Designing a minibinder for an ASCH domain-containing protein

A tyrosine on a loop of this ASCH domain-containing protein is the landmark of the site, met by two helices of a 75-residue minibinder.

Target sequence: MKILHLTIKKKWFDLIASGKKTMEYRENKPYWQKRLLNGETPKVFNFVRFKNGYGNVPVMDVEFKGITFTNPTWCIPANGEIITGSTIVVKLGMVLNINVPGA

Starting binder: DEEDELQEAILDDFSSVYANFKKKSSSEILREFSRIARKHGVSVEDVVHQFFDDTMRDDPDYNARYAEIMEMIRQ

Here is the predicted structure of the unmutated complex.
Amino acid sequence: MKILHLTIKKKWFDLIASGKKTMEYRENKPYWQKRLLNGETPKVFNFVRFKNGYGNVPVMDVEFKGITFTNPTWCIPANGEIITGSTIVVKLGMVLNINVPGA
Amino acid sequence: DEEDELQEAILDDFSSVYANFKKKSSSEILREFSRIARKHGVSVEDVVHQFFDDTMRDDPDYNARYAEIMEMIRQ
Repeated sequence: MKILHLTIKKKWFDLIASGKKTMEYRENKPYWQKRLLNGETPKVFNFVRFKNGYGNVPVMDVEFKGITFTNPTWCIPANGEIITGSTIVVKLGMVLNINVPGA
Repeated sequence: DEEDELQEAILDDFSSVYANFKKKSSSEILREFSRIARKHGVSVEDVVHQFFDDTMRDDPDYNARYAEIMEMIRQ
């Protein structure tokens, strides 16, 4: 089983949890190429696990729908997220579960 | 899967770096990143990229702190 582990701020965590954000972005740089690609071929994951920070924080599992690429120069996604330049896109599906510690 | 466990362990170690992050100097933060990198057998550059890209990608202050730390690594 392959899980893609990502950490995101509360704003983006909440938008993904509500279904309003269906794409997550990372710079197309060597570190993320190593995490997301086999050479130039996108990796396949069973799901994405988002943490809302570090430590004992809310965790959310979301369907993995594939990896694609974009290269906006000044494009801002509809949710107000700012991205520019060569970018790796992680496509998201349904929220599978959310675990809130201490609740 | 051992790769999943490694990533989770690295993420768990970030909690101490993130605690009081704004009160810590860039040198102090880099020292913590270096410890984590050594502990898990990964490069300090990978640890820095994972920390900042995962949590601070769209934060205006992110670029200043990230750039300072990356410059310190190059020296």

That tyrosine is target Y54, which initially touches binder L11, F14, Y18 and F51. Every structure and effect described here comes from a computer model's assessment of the interface, not from measurement. Each step makes one or two swaps in the binder and is compared with the current lead, at first the starting design. Swaps carry forward only when they produce a new lead.

1. Q: Binder Q7, in helix 1, lies against target H5 and R35, while D58, in helix 4, forms a salt bridge with target K9. What does Q7D+D58Q do? A: The variant is predicted to bind worse, and its placement becomes uncertain. Losing the charge pair or burying a new carboxylate could be responsible; the two swaps cannot be separated here.

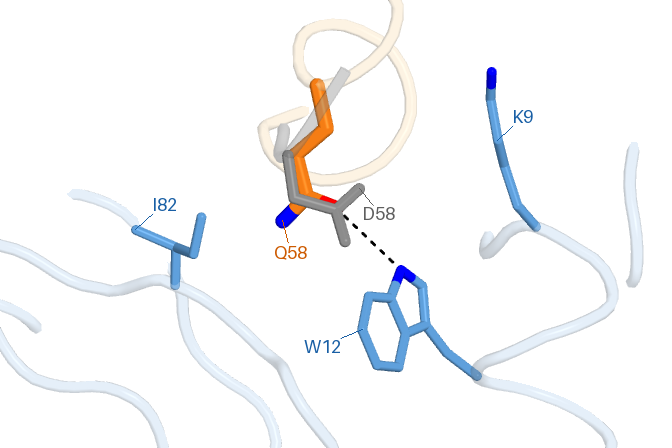
D58Q near target K9, W12 and I82, with the old side chain gray, the new one orange and target residues blue. Throughout, dashed lines are the polar contacts of just the one model drawn; only those that persist from model to model count as bonds in the text.

2. Q: Binder D46, in helix 3, touches target Y31 and pairs with target K34. How does D46N fare? A: The modelled interaction gets weaker, with no reliable docking arrangement. Asparagine keeps roughly the same shape but is neutral, which suggests that the charge facing K34 matters.

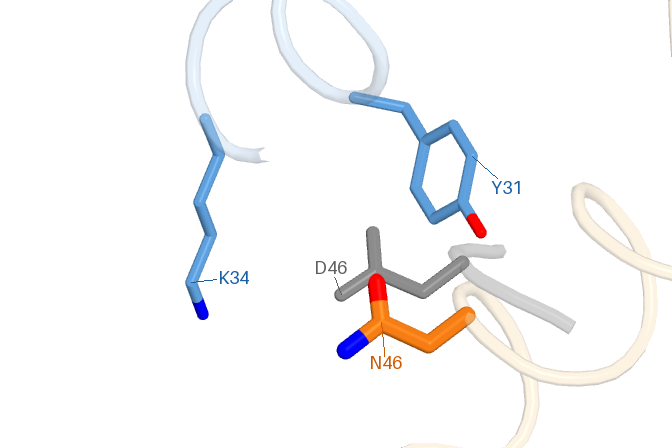
D46N beside target Y31 and K34.

3. Q: Binder F14, in helix 1, rests on target Y54, and Q50, in helix 3, touches and hydrogen-bonds to target Y31. What follows from F14Y+Q50E? A: It ranks worse, and the model cannot settle on a complex. An added hydroxyl may crowd the Y54 contact, or glutamate may miss glutamine's ability to donate hydrogen bonds.

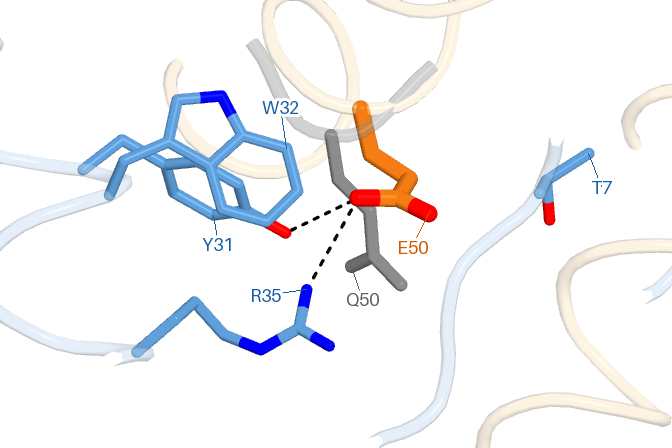
Q50E among target T7, Y31, W32 and R35.

4. Q: Binder R57, in helix 4, has no consistent partner on the target. Does R57Q matter? A: The swap is predicted to impair binding and leaves the orientation in doubt. The starting contacts do not explain this, though a longer-range effect of the positive charge is possible.

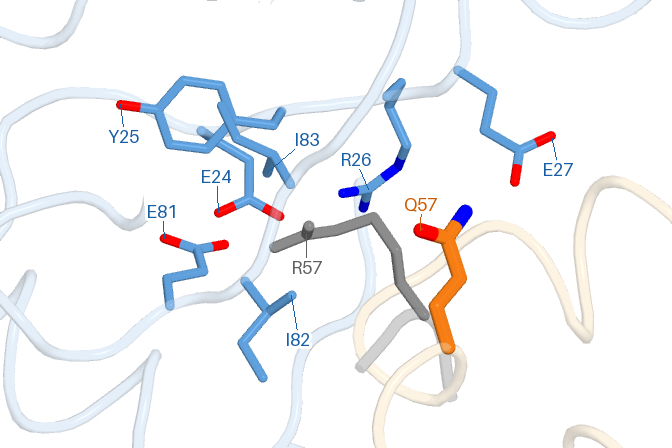
R57Q, overlaid on the earlier pose, near target R26, E27 and E81.

5. Q: Binder H49, in helix 3, leans on target Y31. What happens with H49M? A: The ranking is essentially unchanged, so the starting design stays. Methionine also reaches Y31, and binder E3 gains a salt bridge to target K43. This contact apparently needs some surface to offer the tyrosine, but not necessarily a ring.

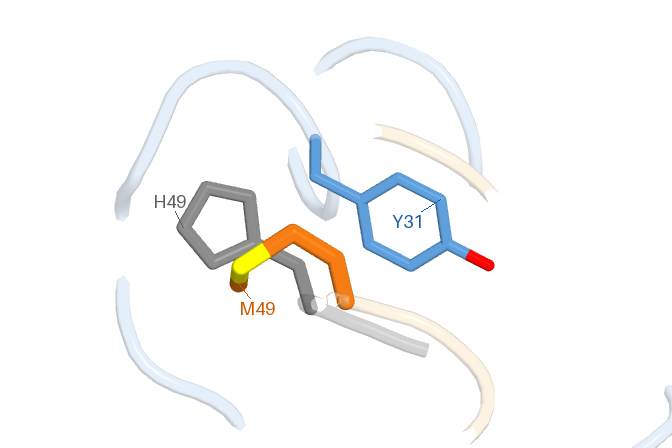
H49M next to target Y31.

6. Q: Binder L11 and F14, about a turn apart in helix 1, both contact target Y54. What is the effect of L11M+F14L? A: The modelled interaction gets much stronger, and this becomes the current lead. M11 spans target H5 and Y54, while L14 stays against Y54. The backbone hydrogen bond to Y54 passes from binder F51 to Q50, which adds a second bond to that tyrosine, and binder E3 pairs with target K43. Together, a flexible side chain and a smaller one may let Y54 seat more snugly.

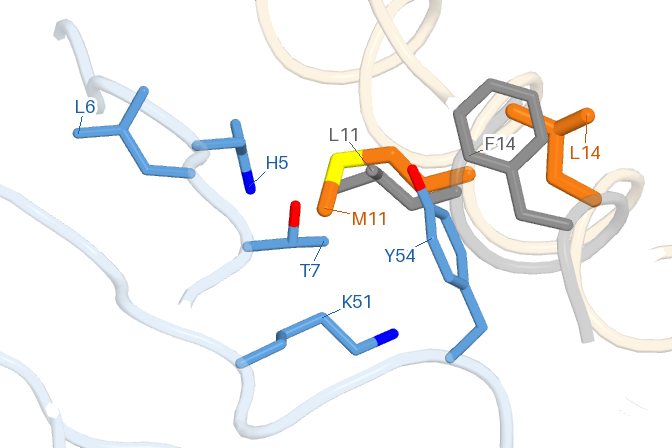
L11M+F14L with target H5, K51 and Y54.

7. Q: Binder T55, in helix 4, sits against target W12. How does T55I compare? A: It is predicted to bind far worse. Isoleucine touches target K9 and Y54 instead, and its neighbours rearrange: binder D53 and D54 lose hydrogen bonds to target T7 and the E27 backbone, despite gaining salt bridges to target K29 and R26. A larger side chain without a hydroxyl seems to dislodge this polar region.

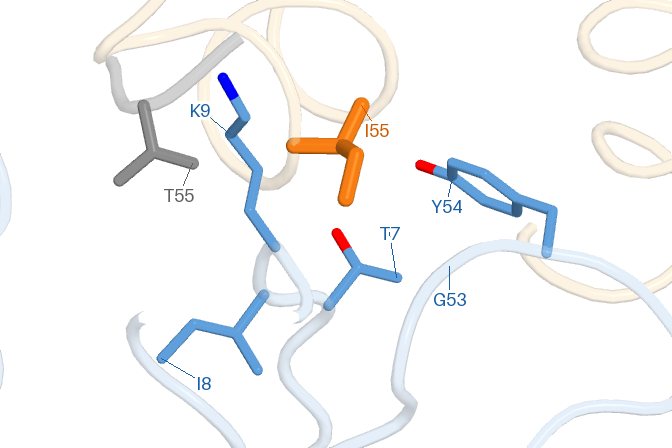
T55I near target I8, K9 and Y54, with the old binder overlaid on the new pose.

8. Q: Binder D4, in helix 1, touches target K2 and I3 and hydrogen-bonds to the I3 backbone; binder R57 now forms a salt bridge with target E27. What comes of D4N+R57D? A: The pair ranks far worse, with no trustworthy placement. Aspartate at 57 would face a like charge, and asparagine removes a negative charge near K2. Either or both could be the cause.

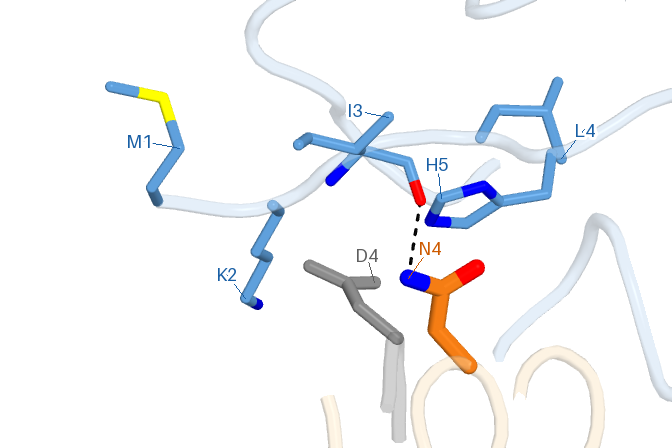
D4N alongside target K2, I3 and H5.

9. Q: Binder D54, in helix 4, touches target R26 and hydrogen-bonds to target W32 and the E27 backbone, close to E27's own negative charge. What does D54R do? A: Predicted binding is much worse, and the docking becomes unreliable. Although reversing the charge might suit E27, arginine probably clashes with R26 and cannot accept the same hydrogen bonds.

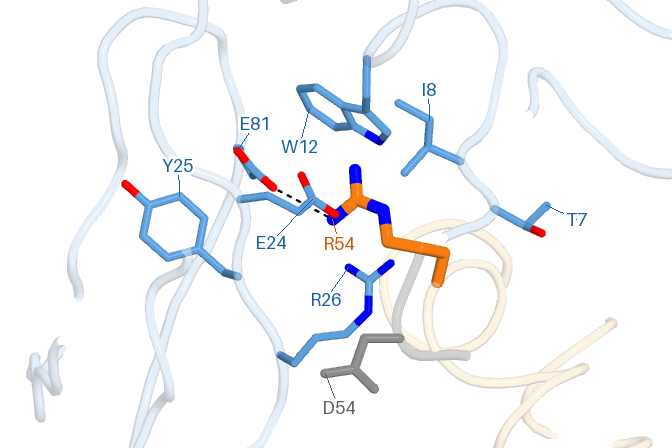
D54R among target W12, E24, Y25 and R26.

10. Q: Binder L14 contacts target Y54. What happens with L14F, which restores the original residue while keeping M11? A: The modelled interaction gets much weaker. Phenylalanine still touches Y54, but M11 no longer does. Binder Q50 loses hydrogen bonds to target R35 and Y54, while F51 regains its backbone bond. This isolates leucine as important to the gain in step 6, probably because it leaves room around Y54. Whether M11 is also needed remains open.

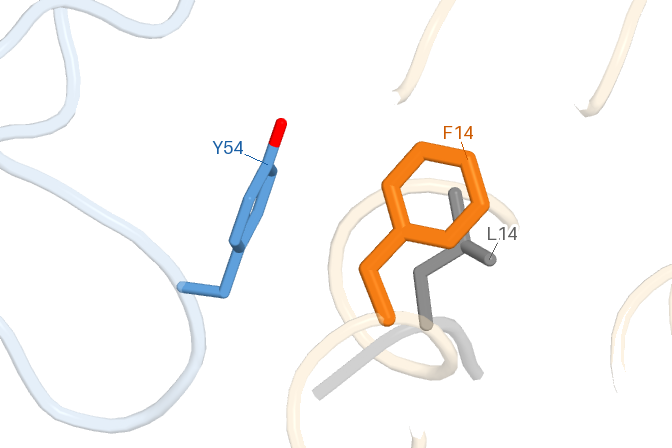
L14F against target Y54.

11. Q: Binder D46 still meets target Y31 and pairs with K34. How does D46Y turn out? A: It ranks far worse, and no dependable complex emerges. A ring could in principle stack with Y31, but both tyrosine and the earlier asparagine give up the negative charge, pointing again to the K34 salt bridge.

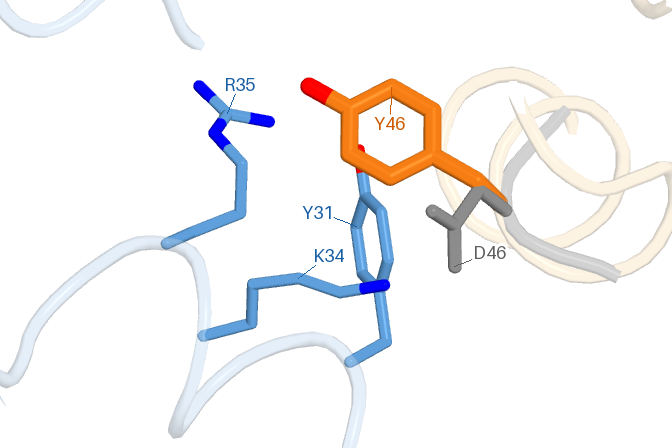
D46Y, overlaid on the earlier pose, near target Y31, K34 and R35.

12. Q: Binder R57 pairs with target E27. What is the result of R57I? A: This swap is predicted to impair binding severely, leaving the binder's position unresolved. Isoleucine cannot form a salt bridge. Every replacement tried at 57 removes the positive charge, a plausible shared cause, although no steady bridge was present before step 4.

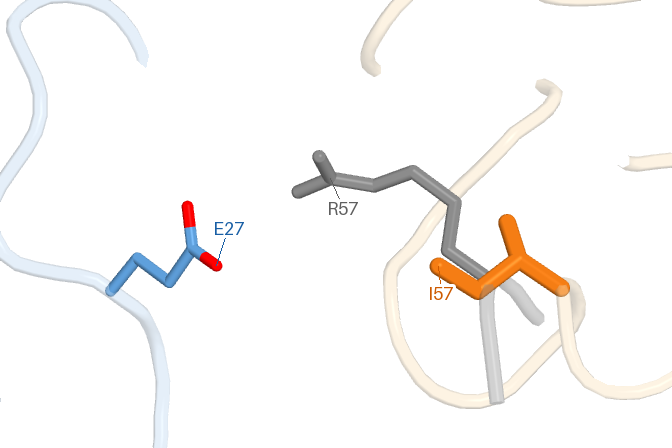
R57I near target E27.

13. Q: Binder F51, in helix 3, lies against target Y54, and M56, in helix 4, only grazes target K9. What does F51Y+M56L bring? A: The variant is predicted to bind much worse. Binder Y51 keeps the contact and adds a backbone hydrogen bond to Y54, while L56 has no regular partner. These contacts do not explain so large a drop, and neither swap is tested alone.

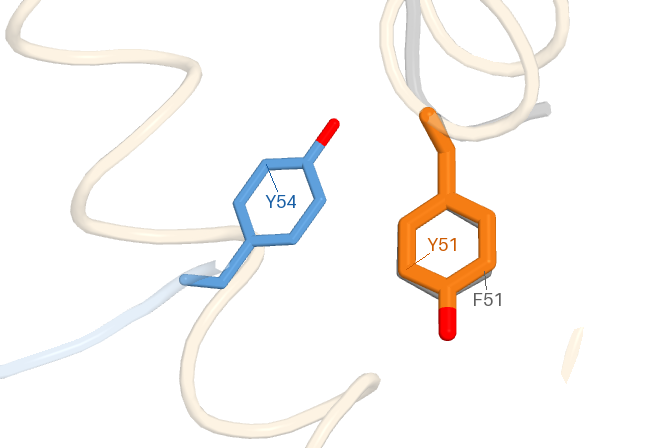
F51Y beside target Y54.

14. Q: Binder D4 holds the target strand at K2 and I3, and binder D54 nestles by target R26 and E27. How does D4E+D54I fare? A: It ranks worse. The longer E4 reaches target L4 and F45, hydrogen-bonds to H5 and pairs with R35, but I54 makes no lasting contact. Losing the polar links at 54 may outweigh the new ones, or the shift along the strand may itself be costly.

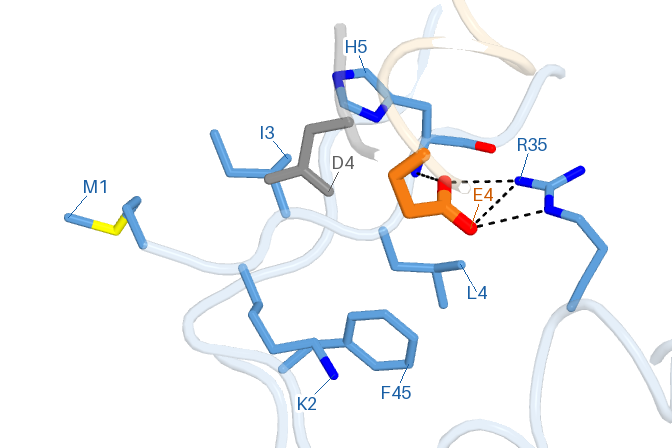
D4E with target I3, L4, H5, R35 and F45.

15. Q: In the current lead, binder Q7 rests against target R35. What does Q7I do? A: It is predicted to bind far better and becomes the current lead, retaining M11 and L14. I7 touches the same arginine, so no new partner accounts for the gain. A nonpolar side chain may fit arginine's hydrocarbon stem better and cost less to bury than an amide, or than the aspartate of step 1.

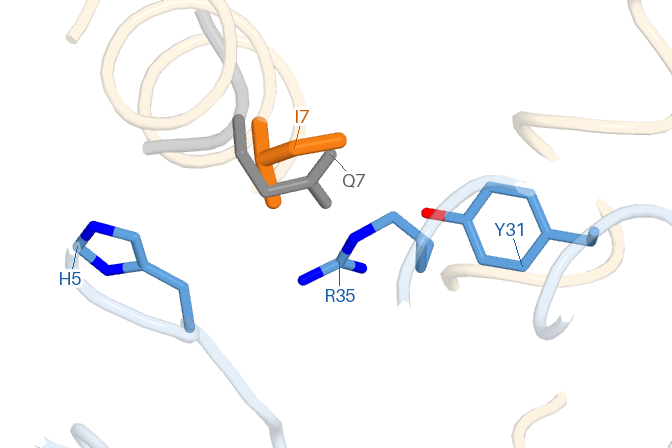
Q7I near target H5, Y31 and R35.

16. Q: Binder D53, in the loop before helix 4, hydrogen-bonds to target T7. What follows from D53W? A: The modelled interaction weakens sharply. Tryptophan spreads over target T7, I8, K9 and Y54, and binder R57 gains a bridge to target E81. However, the T7 hydrogen bond disappears and binder D54 loses its hold on target E27. The bulky ring seems to displace better-fitting polar contacts.

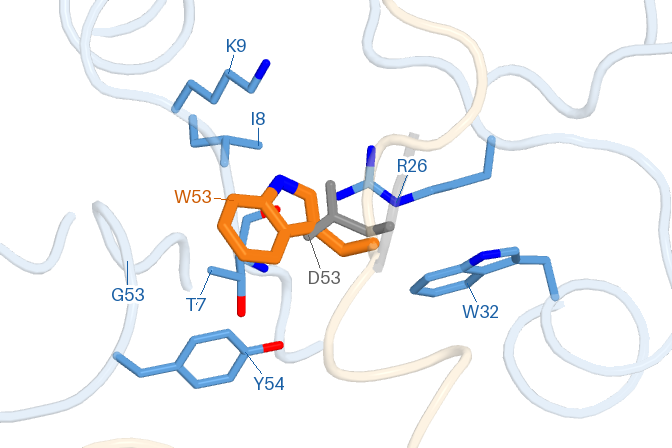
D53W among target T7, I8, K9 and Y54.

17. Q: Binder D46 meets target Y31 and K34, while binder D54 meets target R26 and E27. What is the effect of D46Y+D54F? A: The design ranks far worse and cannot be placed with confidence. D46Y already had this effect on the previous lead, so little can be concluded about F54, except that it offers no rescue.

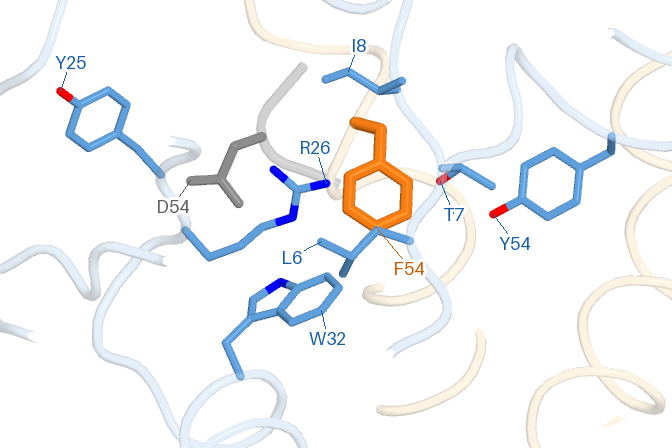
D54F, overlaid on the earlier pose, near target Y25, R26 and W32.

18. Q: Binder D4 touches target K2 and hydrogen-bonds to the I3 backbone, while D59, in a loop after helix 4, just brushes target K9. How does D4E+D59L compare? A: Predicted binding is worse. E4 again bonds to target H5 and R35, and L59 has no stable contact. Binder D53 and D58 gain salt bridges, while T55 moves its hydrogen bond from the backbone of target K9 to that of T7. Both variants carrying E4 rank lower, which suggests a preference for the shorter aspartate, but each includes a second swap.

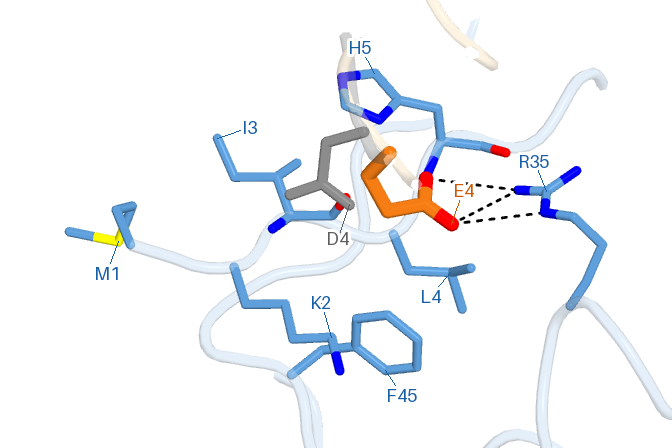
D4E beside target I3, H5, R35 and F45.

19. Q: Binder T55 now touches target K9 and W12 and hydrogen-bonds to the K9 backbone. What happens with T55S? A: Predicted binding is about the same, and the current lead stays. Serine keeps the hydrogen bond and touches target I8, while binder D53 gains contacts with target R26 and W32. Set beside T55I, this suggests that a small side chain with a hydroxyl matters more than threonine's methyl group.

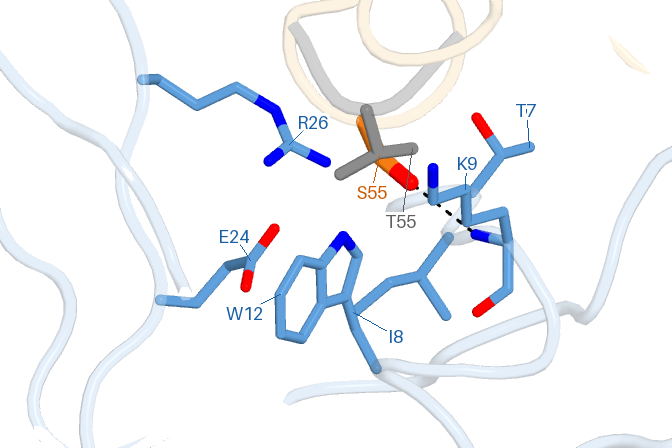
T55S near target I8, K9 and W12.

The best design overall is that of step 15, carrying Q7I+L11M+F14L. It ranks far better than the start, and its interface is modelled with confidence.

Final binder: DEEDELIEAIMDDLSSVYANFKKKSSSEILREFSRIARKHGVSVEDVVHQFFDDTMRDDPDYNARYAEIMEMIRQ

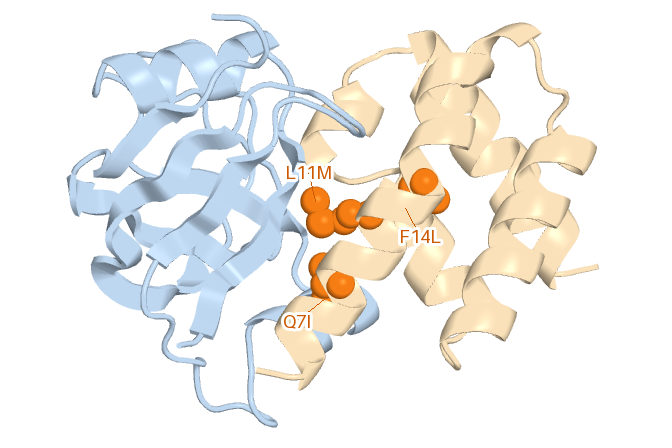
The whole final complex, with the target pale blue, the binder pale orange and side chains that differ from the start as orange spheres.

The predictions favor a close, mostly nonpolar cradle for target Y54, built from binder M11, L14, S15, Y18 and F51, with leucine rather than phenylalanine at 14. They also favor isoleucine at binder 7 against target R35. Binder Q50 links target Y31, R35 and Y54 through hydrogen bonds, while position 49 accepts histidine or methionine against Y31.

Around this core, the predictions favor aspartate at binder 46 for target K34, arginine at 57 for target E27, and threonine or serine at 55 for the target K9 backbone. Aspartates at binder 53 and 54 suit target T7 and the R26–E27 region, and, less certainly, one at 4 suits the target I3 backbone. The changes to avoid are removing the charges at 46 and 57 and putting bulky side chains at 53 to 55, where even added contacts accompany weaker predicted binding.